# Reading an antibody interface on bacterial ribosomal protein bS6

The target is small ribosomal subunit protein bS6 from a Chloroflexota bacterium: MKNYELVFIVHPDLDENAFKDLVEKVKGWIVEAGGQVTKIDLWGKRRLAYLIRKQREGQYVLMHASMPSSACGVLERNLRFQEPVLRFLLTQQ

The starting binder is an antibody Fv, with heavy-chain residues marked H: and light-chain residues L:, each chain numbered sequentially from its first residue: VH: EVKLVESGGGLGQPGGSLRLSCATSGFTFSDYDMNWARQPPGKALEWLGFILKKSKGYTTEYSASVKGRFTISRDNSQGILYLQMNTLRAEDSATYYCAREIKSGMDYWGQGTSVTVSS VL: DVLMTQTPLSLPVSLGDQASISCRFSQSSLYNNLGLGLEWYLQKSGQSPKLLIYKASNRASGVPDRFSGSGSGTDFTLKISRVEAEDLGVYYCFQDYVAPETFGGGTKLEIK

Predicted starting complex, target first:
């Protein structure tokens, strides 16, 4: 079990309910992998340094999670398939 | 029926200017992102830039090869896309295409207009 | 800027052959969802480009099912199950995931 920080950026036009559902889905993947989410921080819409999928801004989510290192690949793969996710970065703390 | 027709090509002088037009019909122009691309004779396609639709604030971006020299604009009332080409160079000689974009693809292209820049 | 390398540069085939064209990103660790902006275009001699595939694997309207796209991460493939004469031309991959957008260098599909 190691500590990770996940930052992911969501399309700014995703409606509030779909956004909440996506956040819960990401939490679920961490739990299914044997981890736990220790903090969620919703930073709101923020300007991007460059356009991603022609978006000037995105909705930022920060998660702190404790999970086995073997879960990182599965989590990243699952995030890659979420169309509303513009970019993510998973780092070990 | 969706149609895009480029015009305004021809012979340019190094350091000079040309303005290309892309007349559109068969769709609500203001609802679409628009692109310019070019192809020098016998060479690969090169993306030049886009101008996004009204709901995205008409944001523009350019390839490094033309940034600062070329300007993309649009007239939504007439359905015309423009490419203002300043400080022309010999390497700007190419066929220029406009293209309409849907979600994640340029689904309709014009037939192209030829630009030749010679000393 | 995202650089893309297409291979092969030229692909000689006989009609009816299967063809496979590769598009590889040379630098991509920063952009984990590249397939969402990956497209394939065909340009026949003397014509404008035509969209074949978007989001790496979705066929555009009117594109025959003998065309298929696949891949993930940094490596993407366009396959033609049985090449027909109308498929000859130059194939380009294109990314519009992150600005500035970029085309690959092209792959010429031609008769042996």
């Amino acid at each position: 079990m190691k500590n990770y920080e996940l930052v992911f950026i969501v399309h700014p036009d995703l409606d509030e309910n779909a956004f909440k559902d996506l956040v819960e889905k990401v939490k679920g993947w961490i739990v299914e992998a044997g981890g736990q989410v220790t903090k969620i921080d919703l930073w709101g819409k923020r300007r991007l340094a460059y356009l991603i999928r022609k978006q000037r801004e995105g909705q930022y989510v920060l998660m702190h999670a404790s999970m086995p290192s073997s879960a990182c690949g599965v989590l990243e793969r699952n995030l890659r398939f979420q169309e509303p996710v513009l970019r993510f970065l998973l780092t070990q703390q | 029926e969706v149609k895009l027709v480029e015009s305004g090509g021809g012979l340019g002088q190094p350091g000079g200017s040309l303005r290309l037009s892309c007349a559109t019909s068969g769709f609500t122009f203001s609802d679409y992102d628009m692109n310019w691309a070019r192809q020098p004779p016998g060479k690969a396609l090169e993306w030049l830039g886009f101008i996004l639709k009204k709901s995205k604030g008409y944001t523009t971006e350019y390839s490094a090869s033309v940034k600062g020299r070329f300007t993309i604009s649009r007239d939504n009332s007439q359905g015309i896309l423009y490419l203002q080409m300043n400080t022309l160079r010999a390497e700007d000689s190419a066929t220029y295409y406009c293209a309409r974009e849907i979600k994640s693809g340029m689904d309709y292209w014009g037939q192209g207009t030829s630009v030749t820049v010679s000393s | 800027d995202v650089l893309m390398t297409q291979t092969p540069l030229s692909l000689p085939v006989s009609l009816g052959d299967q063809a496979s064209i590769s598009c590889r990103f040379s630098q991509s660790s920063l952009y984990n969802n590249l397939g969402l902006g990956l497209e394939w275009y065909l340009q026949k001699s003397g014509q404008s480009p035509k969209l074949l595939i978007y989001k790496a694997s979705n066929r555009a309207s009117g594109v025959p099912d003998r065309f298929s796209g696949s891949g993930s991460g940094t490596d993407f493939t366009l396959k033609i199950s049985r090449v027909e004469a109308e498929d000859l031309g130059v194939y380009y991959c294109f990314q519009d995931y992150v600005a500035p957008e970029t085309f690959g260098g092209g792959t010429k599909l031609e008769i042996k």

Every structure and every change in binding described here comes from a prediction model's view of the interface; none was measured in a lab.

1. Relative to the baseline, here the starting Fv, would H:Leu52 to Lys together with H:Lys56 to Leu be expected to raise or lower binding to the target? Lower it, most likely. Both residues sit in CDR-H2. H:Leu52 rests against target Lys54, while H:Lys56 only grazes target Lys54 and Gln55. In the mutant, neither new side chain is placed with confidence. One plausible reason is that the new lysine at 52 brings a positive charge towards another positive charge, though the two substitutions can't be separated. The baseline stays.

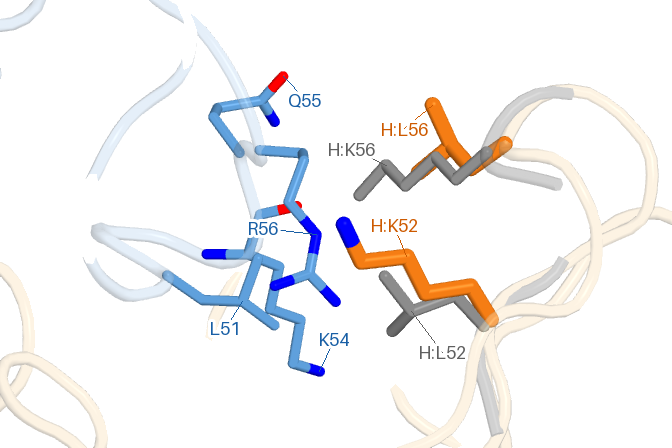
H:Leu52 to Lys and H:Lys56 to Leu, near target Leu51, Lys54, Gln55 and Arg56, with old side chains gray, new ones orange and target residues blue. These views use one predicted model apiece and draw its polar contacts as dashes; the description keeps to bonds found in a majority of the models.

2. Should the pairing of H:Glu101 to Ser (CDR-H3) with L:Tyr97 to Phe (CDR-L3) be considered a gain-of-binding variant? No, predicted binding is about neutral. H:Glu101 forms a salt bridge with target Lys54; serine replaces it with a hydrogen bond. L:Tyr97 packs on target Ile52 and Arg53, pairs backbone to backbone with Arg53, and uses its side chain to hydrogen-bond the backbone of Leu86. Phenylalanine, lacking the hydroxyl, loses only that last bond. The contacts that survive may be enough to hold predicted binding level. The baseline stays.

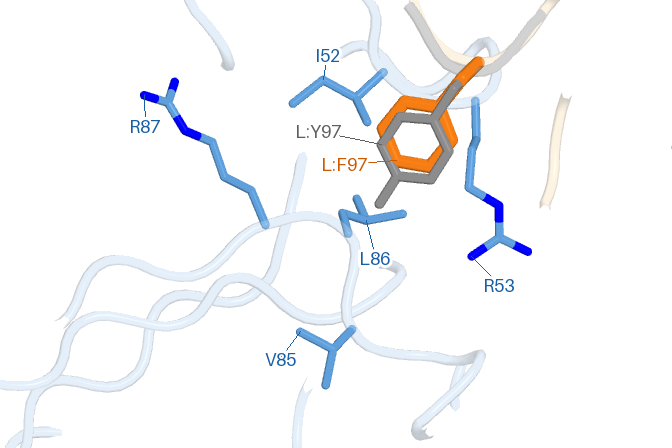
L:Tyr97 to Phe, beside target Ile52, Arg53, Val85, Leu86 and Arg87.

3. Is binding to the target enhanced by the variant carrying H:Phe50 to Glu (CDR-H2) and L:Ala99 to Asn (CDR-L3)? No, it is predicted to be diminished. H:Phe50 packs on target Leu51 and Lys54, and L:Ala99 pairs with Leu51 through the backbone. Neither replacement settles into a reliable position. Glutamate could in principle attract Lys54, but it offers Leu51 no greasy surface, which may be part of the cost. L:Ala99 to Asn could share the blame. The baseline is unchanged.

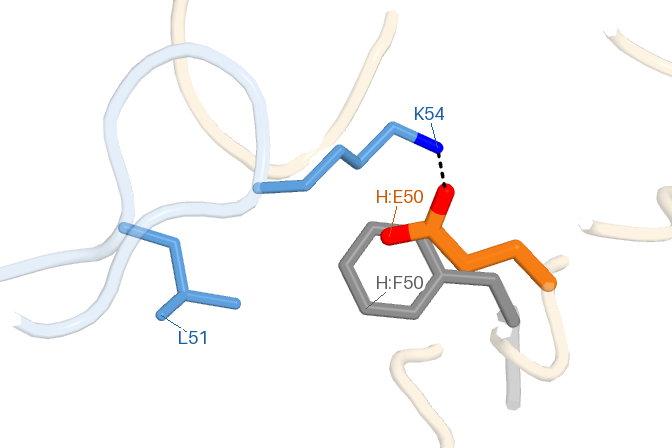
H:Phe50 to Glu, beside target Leu51 and Lys54.

4. Would L:Asp96 to Ser, in CDR-L3, disrupt binding to the target? No, binding looks undisturbed in the prediction. L:Asp96 makes only a marginal contact with target Arg53, and the serine makes no lasting one. Nearby, L:Asn33 also stops packing on target Arg80. Since the aspartate contributes so little contact to begin with, losing its charge probably costs little. The mutant is not carried forward.

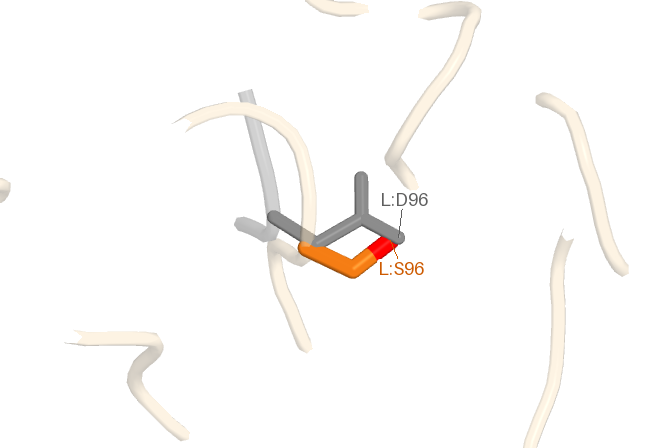
L:Asp96 to Ser, with no target residue close enough to be drawn.

5. Could L:Leu30 to Ile plus L:Tyr31 to Met, neighbors in CDR-L1, boost the avidity of the binder for the target? Yes, the pair is predicted to boost binding, by a clear margin. L:Leu30 gives up a hydrogen bond from its backbone to target Arg87, and isoleucine finds no lasting contact in return. At 31, the tyrosine packs on target Tyr50, whereas methionine packs on Phe88. That new hydrophobic contact may help, but the pair doesn't show which substitution matters. This mutant becomes the baseline.

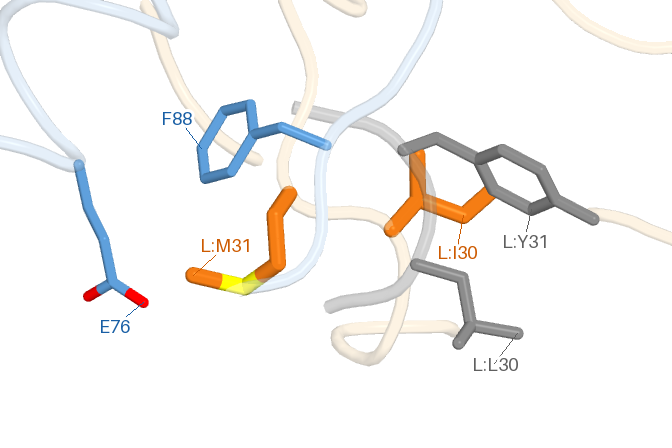
L:Leu30 to Ile and L:Tyr31 to Met, near target Glu76 and Phe88.

6. Relative to the baseline, would H:Phe50 to Val and L:Asn33 to Gln be expected to raise or lower binding? Lower it, most likely, and by a lot. H:Phe50, in CDR-H2, still packs on target Leu51 and Lys54; L:Asn33, in CDR-L1, packs on Arg80. Both replacements lose any dependable placement. Valine is smaller and has no ring, so it probably covers less of Leu51 and Lys54, but the glutamine may be just as responsible. The baseline stays.

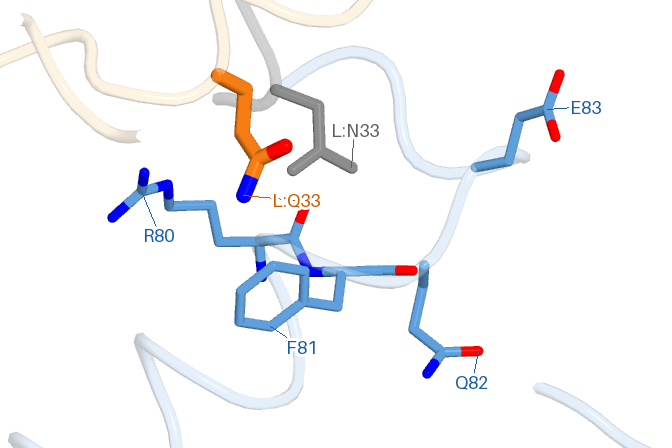
L:Asn33 to Gln, near target Arg80, Phe81, Gln82 and Glu83.

7. Should L:Met31 to Gln with L:Asn32 to Gly, both in CDR-L1, be considered a gain-of-binding variant? Yes, it is predicted to gain binding clearly. L:Gln31 keeps the packing on target Phe88, adds backbone pairing with it, and hydrogen-bonds Arg80. L:Asn32 loses its side-chain hydrogen bond to the backbone of Leu86, leaving glycine with slight contacts. L:Leu36 now also packs on Arg53. Glutamine's polar side chain may suit Arg80 better than methionine's, though glycine's share is unknown. This mutant is the new baseline.

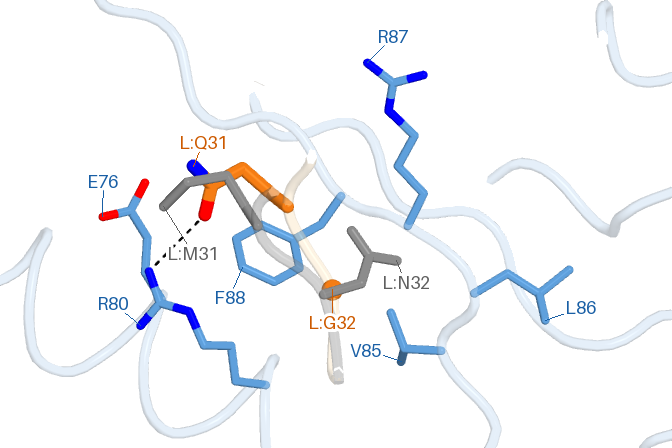
L:Met31 to Gln and L:Asn32 to Gly, near target Glu76, Arg80, Val85, Leu86, Arg87 and Phe88.

8. Is binding to the target enhanced by the L:Ile30 to Leu variant? No, it is essentially unaltered in the prediction. This CDR-L1 side chain has no lasting target contact as isoleucine, and none as leucine. The two are equal in size and similarly hydrophobic, so a level result is unsurprising. The baseline keeps isoleucine.

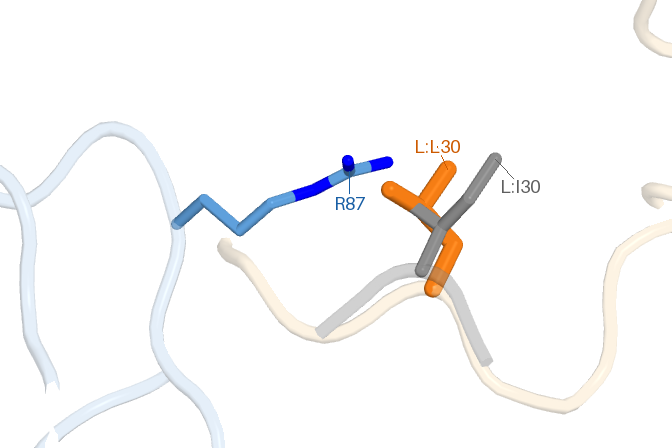
L:Ile30 to Leu, beside target Arg87.

9. Would H:Phe50 to Tyr (CDR-H2) and H:Glu101 to Asp (CDR-H3) together disrupt binding to the target? Yes, binding is predicted to be disrupted. Yet tyrosine still packs on target Leu51 and Lys54, and aspartate still forms the salt bridge with Lys54. The one listed loss is elsewhere, where L:Leu36 no longer packs on Arg53. These contacts don't adequately explain the predicted drop, and neither substitution can be singled out. The baseline stays.

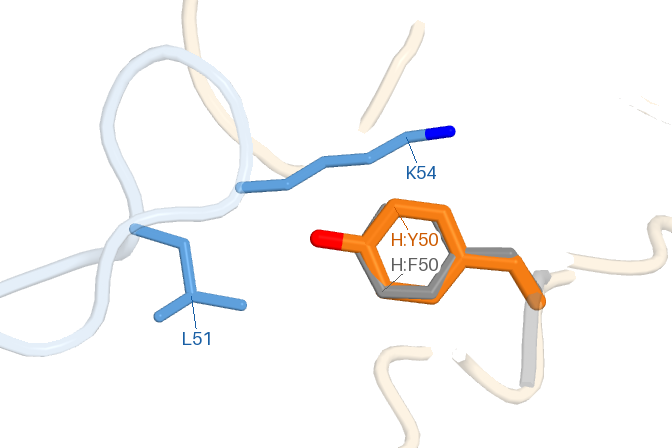
H:Phe50 to Tyr, beside target Leu51 and Lys54.

10. Could L:Leu36 to Asn (CDR-L1) and L:Tyr97 to Leu (CDR-L3) boost the avidity of the binder for the target? No, together they are predicted to reduce binding, and severely. L:Leu36 packs on target Arg53 and Glu83. L:Tyr97 packs on Ile52 and Arg53, pairs with Arg53's backbone and hydrogen-bonds the backbone of Leu86. Neither new residue is confidently placed. Leucine has no aromatic ring to lay on Ile52 and Arg53, a possible reason, but the change at 36 confounds it. The baseline stays.

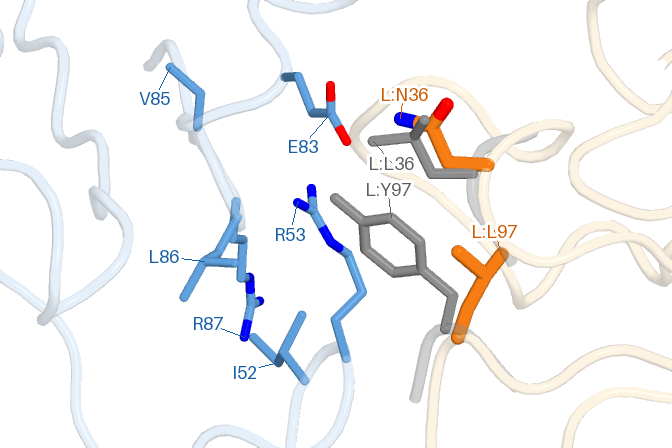
L:Leu36 to Asn and L:Tyr97 to Leu, near target Ile52, Arg53, Glu83, Val85, Leu86 and Arg87.

11. Relative to the baseline, would L:Tyr97 to Phe and L:Glu101 to Phe, both in CDR-L3, be expected to raise or lower binding? Lower it, most likely, and by a large amount. As before, phenylalanine at 97 keeps everything but the side-chain hydrogen bond to Leu86's backbone. L:Glu101 grazes target Lys54, while its replacement packs there. Trading a negative charge for a neutral ring near a lysine may hurt. Since the same change at 97 came out level in an earlier pairing, suspicion leans towards 101, without proof. The baseline stays.

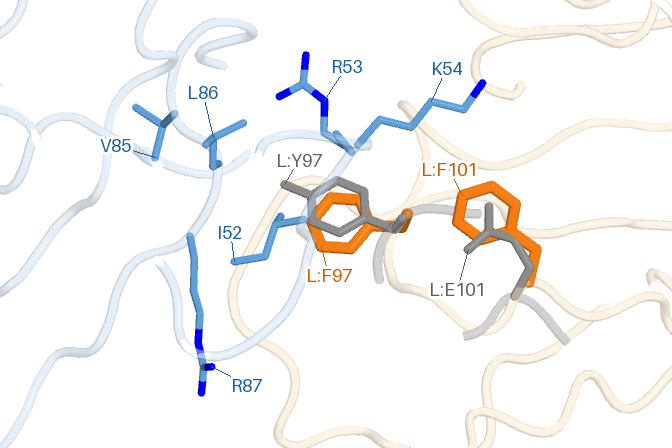
L:Tyr97 to Phe and L:Glu101 to Phe, near target Ile52, Arg53, Lys54, Val85, Leu86 and Arg87.

12. Should L:Tyr97 to Glu with L:Val98 to Leu, again in CDR-L3, be considered a gain-of-binding variant? No, it is predicted to lose binding heavily. L:Tyr97 has the contacts already described, and L:Val98 packs on target Tyr50. Neither replacement holds a confident position. Glutamate's charge is opposite to Arg53's, but it lacks the ring that packs on Ile52, a likely part of the loss. The bulkier leucine may contribute too. The baseline is unchanged.

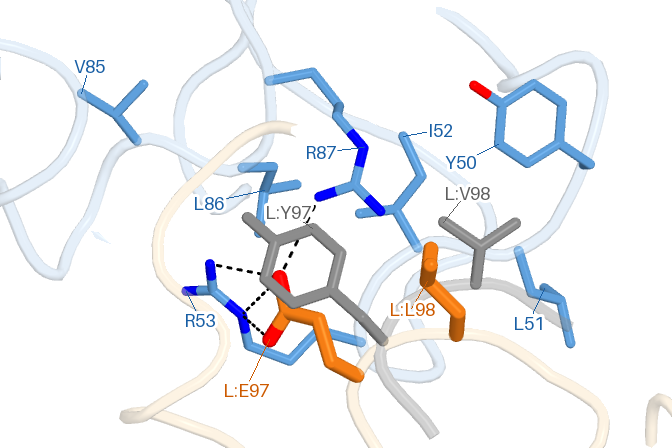
L:Tyr97 to Glu and L:Val98 to Leu, near target Tyr50, Leu51, Ile52, Arg53, Val85, Leu86 and Arg87.

13. Is binding to the target enhanced by the L:Gln31 to Tyr variant in CDR-L1? Yes, enhanced, and by a large predicted margin. The glutamine's contacts with target Arg80 and Phe88 go; the tyrosine instead packs on Tyr50 and Arg87 and hydrogen-bonds Tyr50. Around it, L:Ser29's backbone bonds to Arg80, while L:Ile30 packs on Arg87 and pairs with Phe88's backbone. L:Leu36 loses its packing on Arg53. An aromatic side chain that can also hydrogen-bond probably suits Tyr50 well. With only one substitution made, the predicted gain belongs to it, in this loop. It becomes the baseline.

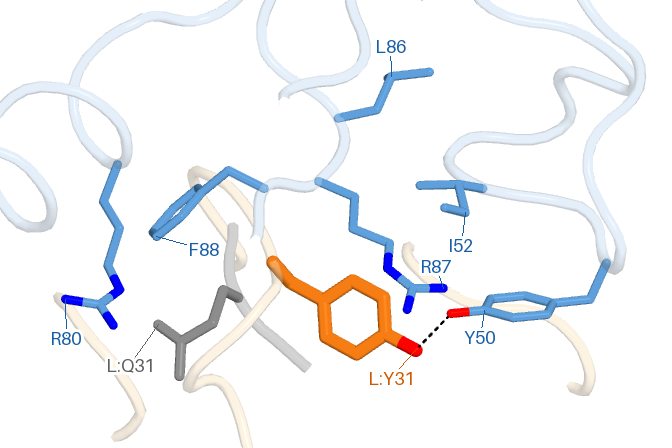
L:Gln31 to Tyr, near target Tyr50, Ile52, Arg80, Leu86, Arg87 and Phe88.

14. Would H:Thr59 to Trp (CDR-H2) and L:Tyr97 to Met (CDR-L3) disrupt binding to the target? Yes, binding is predicted to be badly disrupted. The tryptophan packs on target Leu51 and Arg56, which the threonine merely grazes, and L:Tyr31 gains packing on Ile52. But L:Met97 keeps only its contacts with Arg53, losing Ile52 and the side-chain hydrogen bonds to the backbones of Val85 and Leu86. Methionine has neither ring nor hydroxyl, which may outweigh the gains, though the tryptophan could also do harm. The baseline stays.

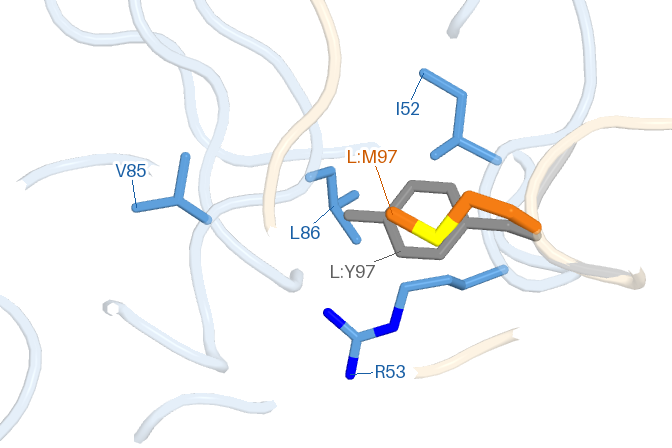
L:Tyr97 to Met, beside target Ile52, Arg53, Val85 and Leu86.

15. Could L:Leu36 to Arg, in CDR-L1, boost the avidity of the binder for the target? No, it is predicted to reduce binding, and greatly. The arginine still packs on target Glu83 and even adds a salt bridge with it. Meanwhile L:Asn33 loses its backbone pairing with Arg80, and L:Tyr97 loses its hydrogen bond to Val85's backbone. Those neighboring losses may outweigh the new charge pair. The baseline stays.

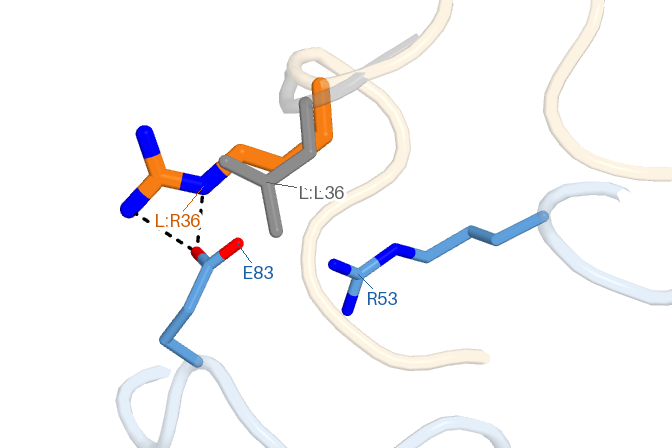
L:Leu36 to Arg, beside target Arg53 and Glu83.

The best design overall is therefore the L:Gln31 to Tyr mutant, predicted to bind far better than the start: VH: EVKLVESGGGLGQPGGSLRLSCATSGFTFSDYDMNWARQPPGKALEWLGFILKKSKGYTTEYSASVKGRFTISRDNSQGILYLQMNTLRAEDSATYYCAREIKSGMDYWGQGTSVTVSS VL: DVLMTQTPLSLPVSLGDQASISCRFSQSSIYGNLGLGLEWYLQKSGQSPKLLIYKASNRASGVPDRFSGSGSGTDFTLKISRVEAEDLGVYYCFQDYVAPETFGGGTKLEIK

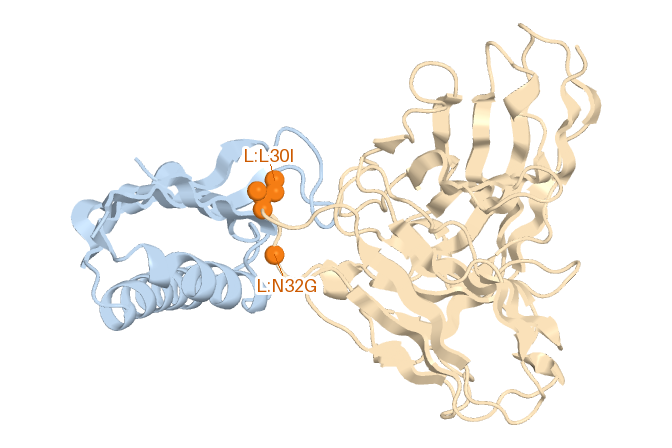
The whole final complex, with the target pale blue, the binder pale orange and side chains that differ from the start shown as orange spheres.

Compared with the start, this design differs only at L:30, now isoleucine, and L:32, now glycine. Tyrosine at L:31 was there originally, left in a paired change, and returned to a large predicted gain in the altered loop. The predictions thus favor judging a side chain together with its neighbors.

What does this target want from a binder? On the light chain, the predictions favor an aromatic, hydrogen-bonding residue at L:31, facing target Tyr50 and Arg87. They favor tyrosine at L:97, against Ile52 and Arg53: leucine, glutamate and methionine there all accompany large predicted losses, while phenylalanine is level in one pair and far worse in another. L:36 should stay hydrophobic beside Glu83; arginine alone is predicted to be costly despite its salt bridge, and asparagine falls in a pair.

On the heavy chain, phenylalanine at H:50 looks best kept against Leu51 and Lys54, since glutamate, valine and even tyrosine all appear in mutants predicted to be weaker, though never alone. Near Lys54, an acidic H:101 and a hydrophobic H:52 fit the predicted contacts, but the evidence is softer: serine at H:101 is tolerated in one pair, aspartate there falls in another, and lysine at H:52 was tried only alongside another change.

The predictions advise against giving up the ring at L:97, placing a positive charge at L:36, or counting a new contact as a gain by itself. There is more freedom at L:96, where serine is neutral, and at L:30, where leucine and isoleucine are interchangeable in the one direct comparison, made before tyrosine returned to L:31.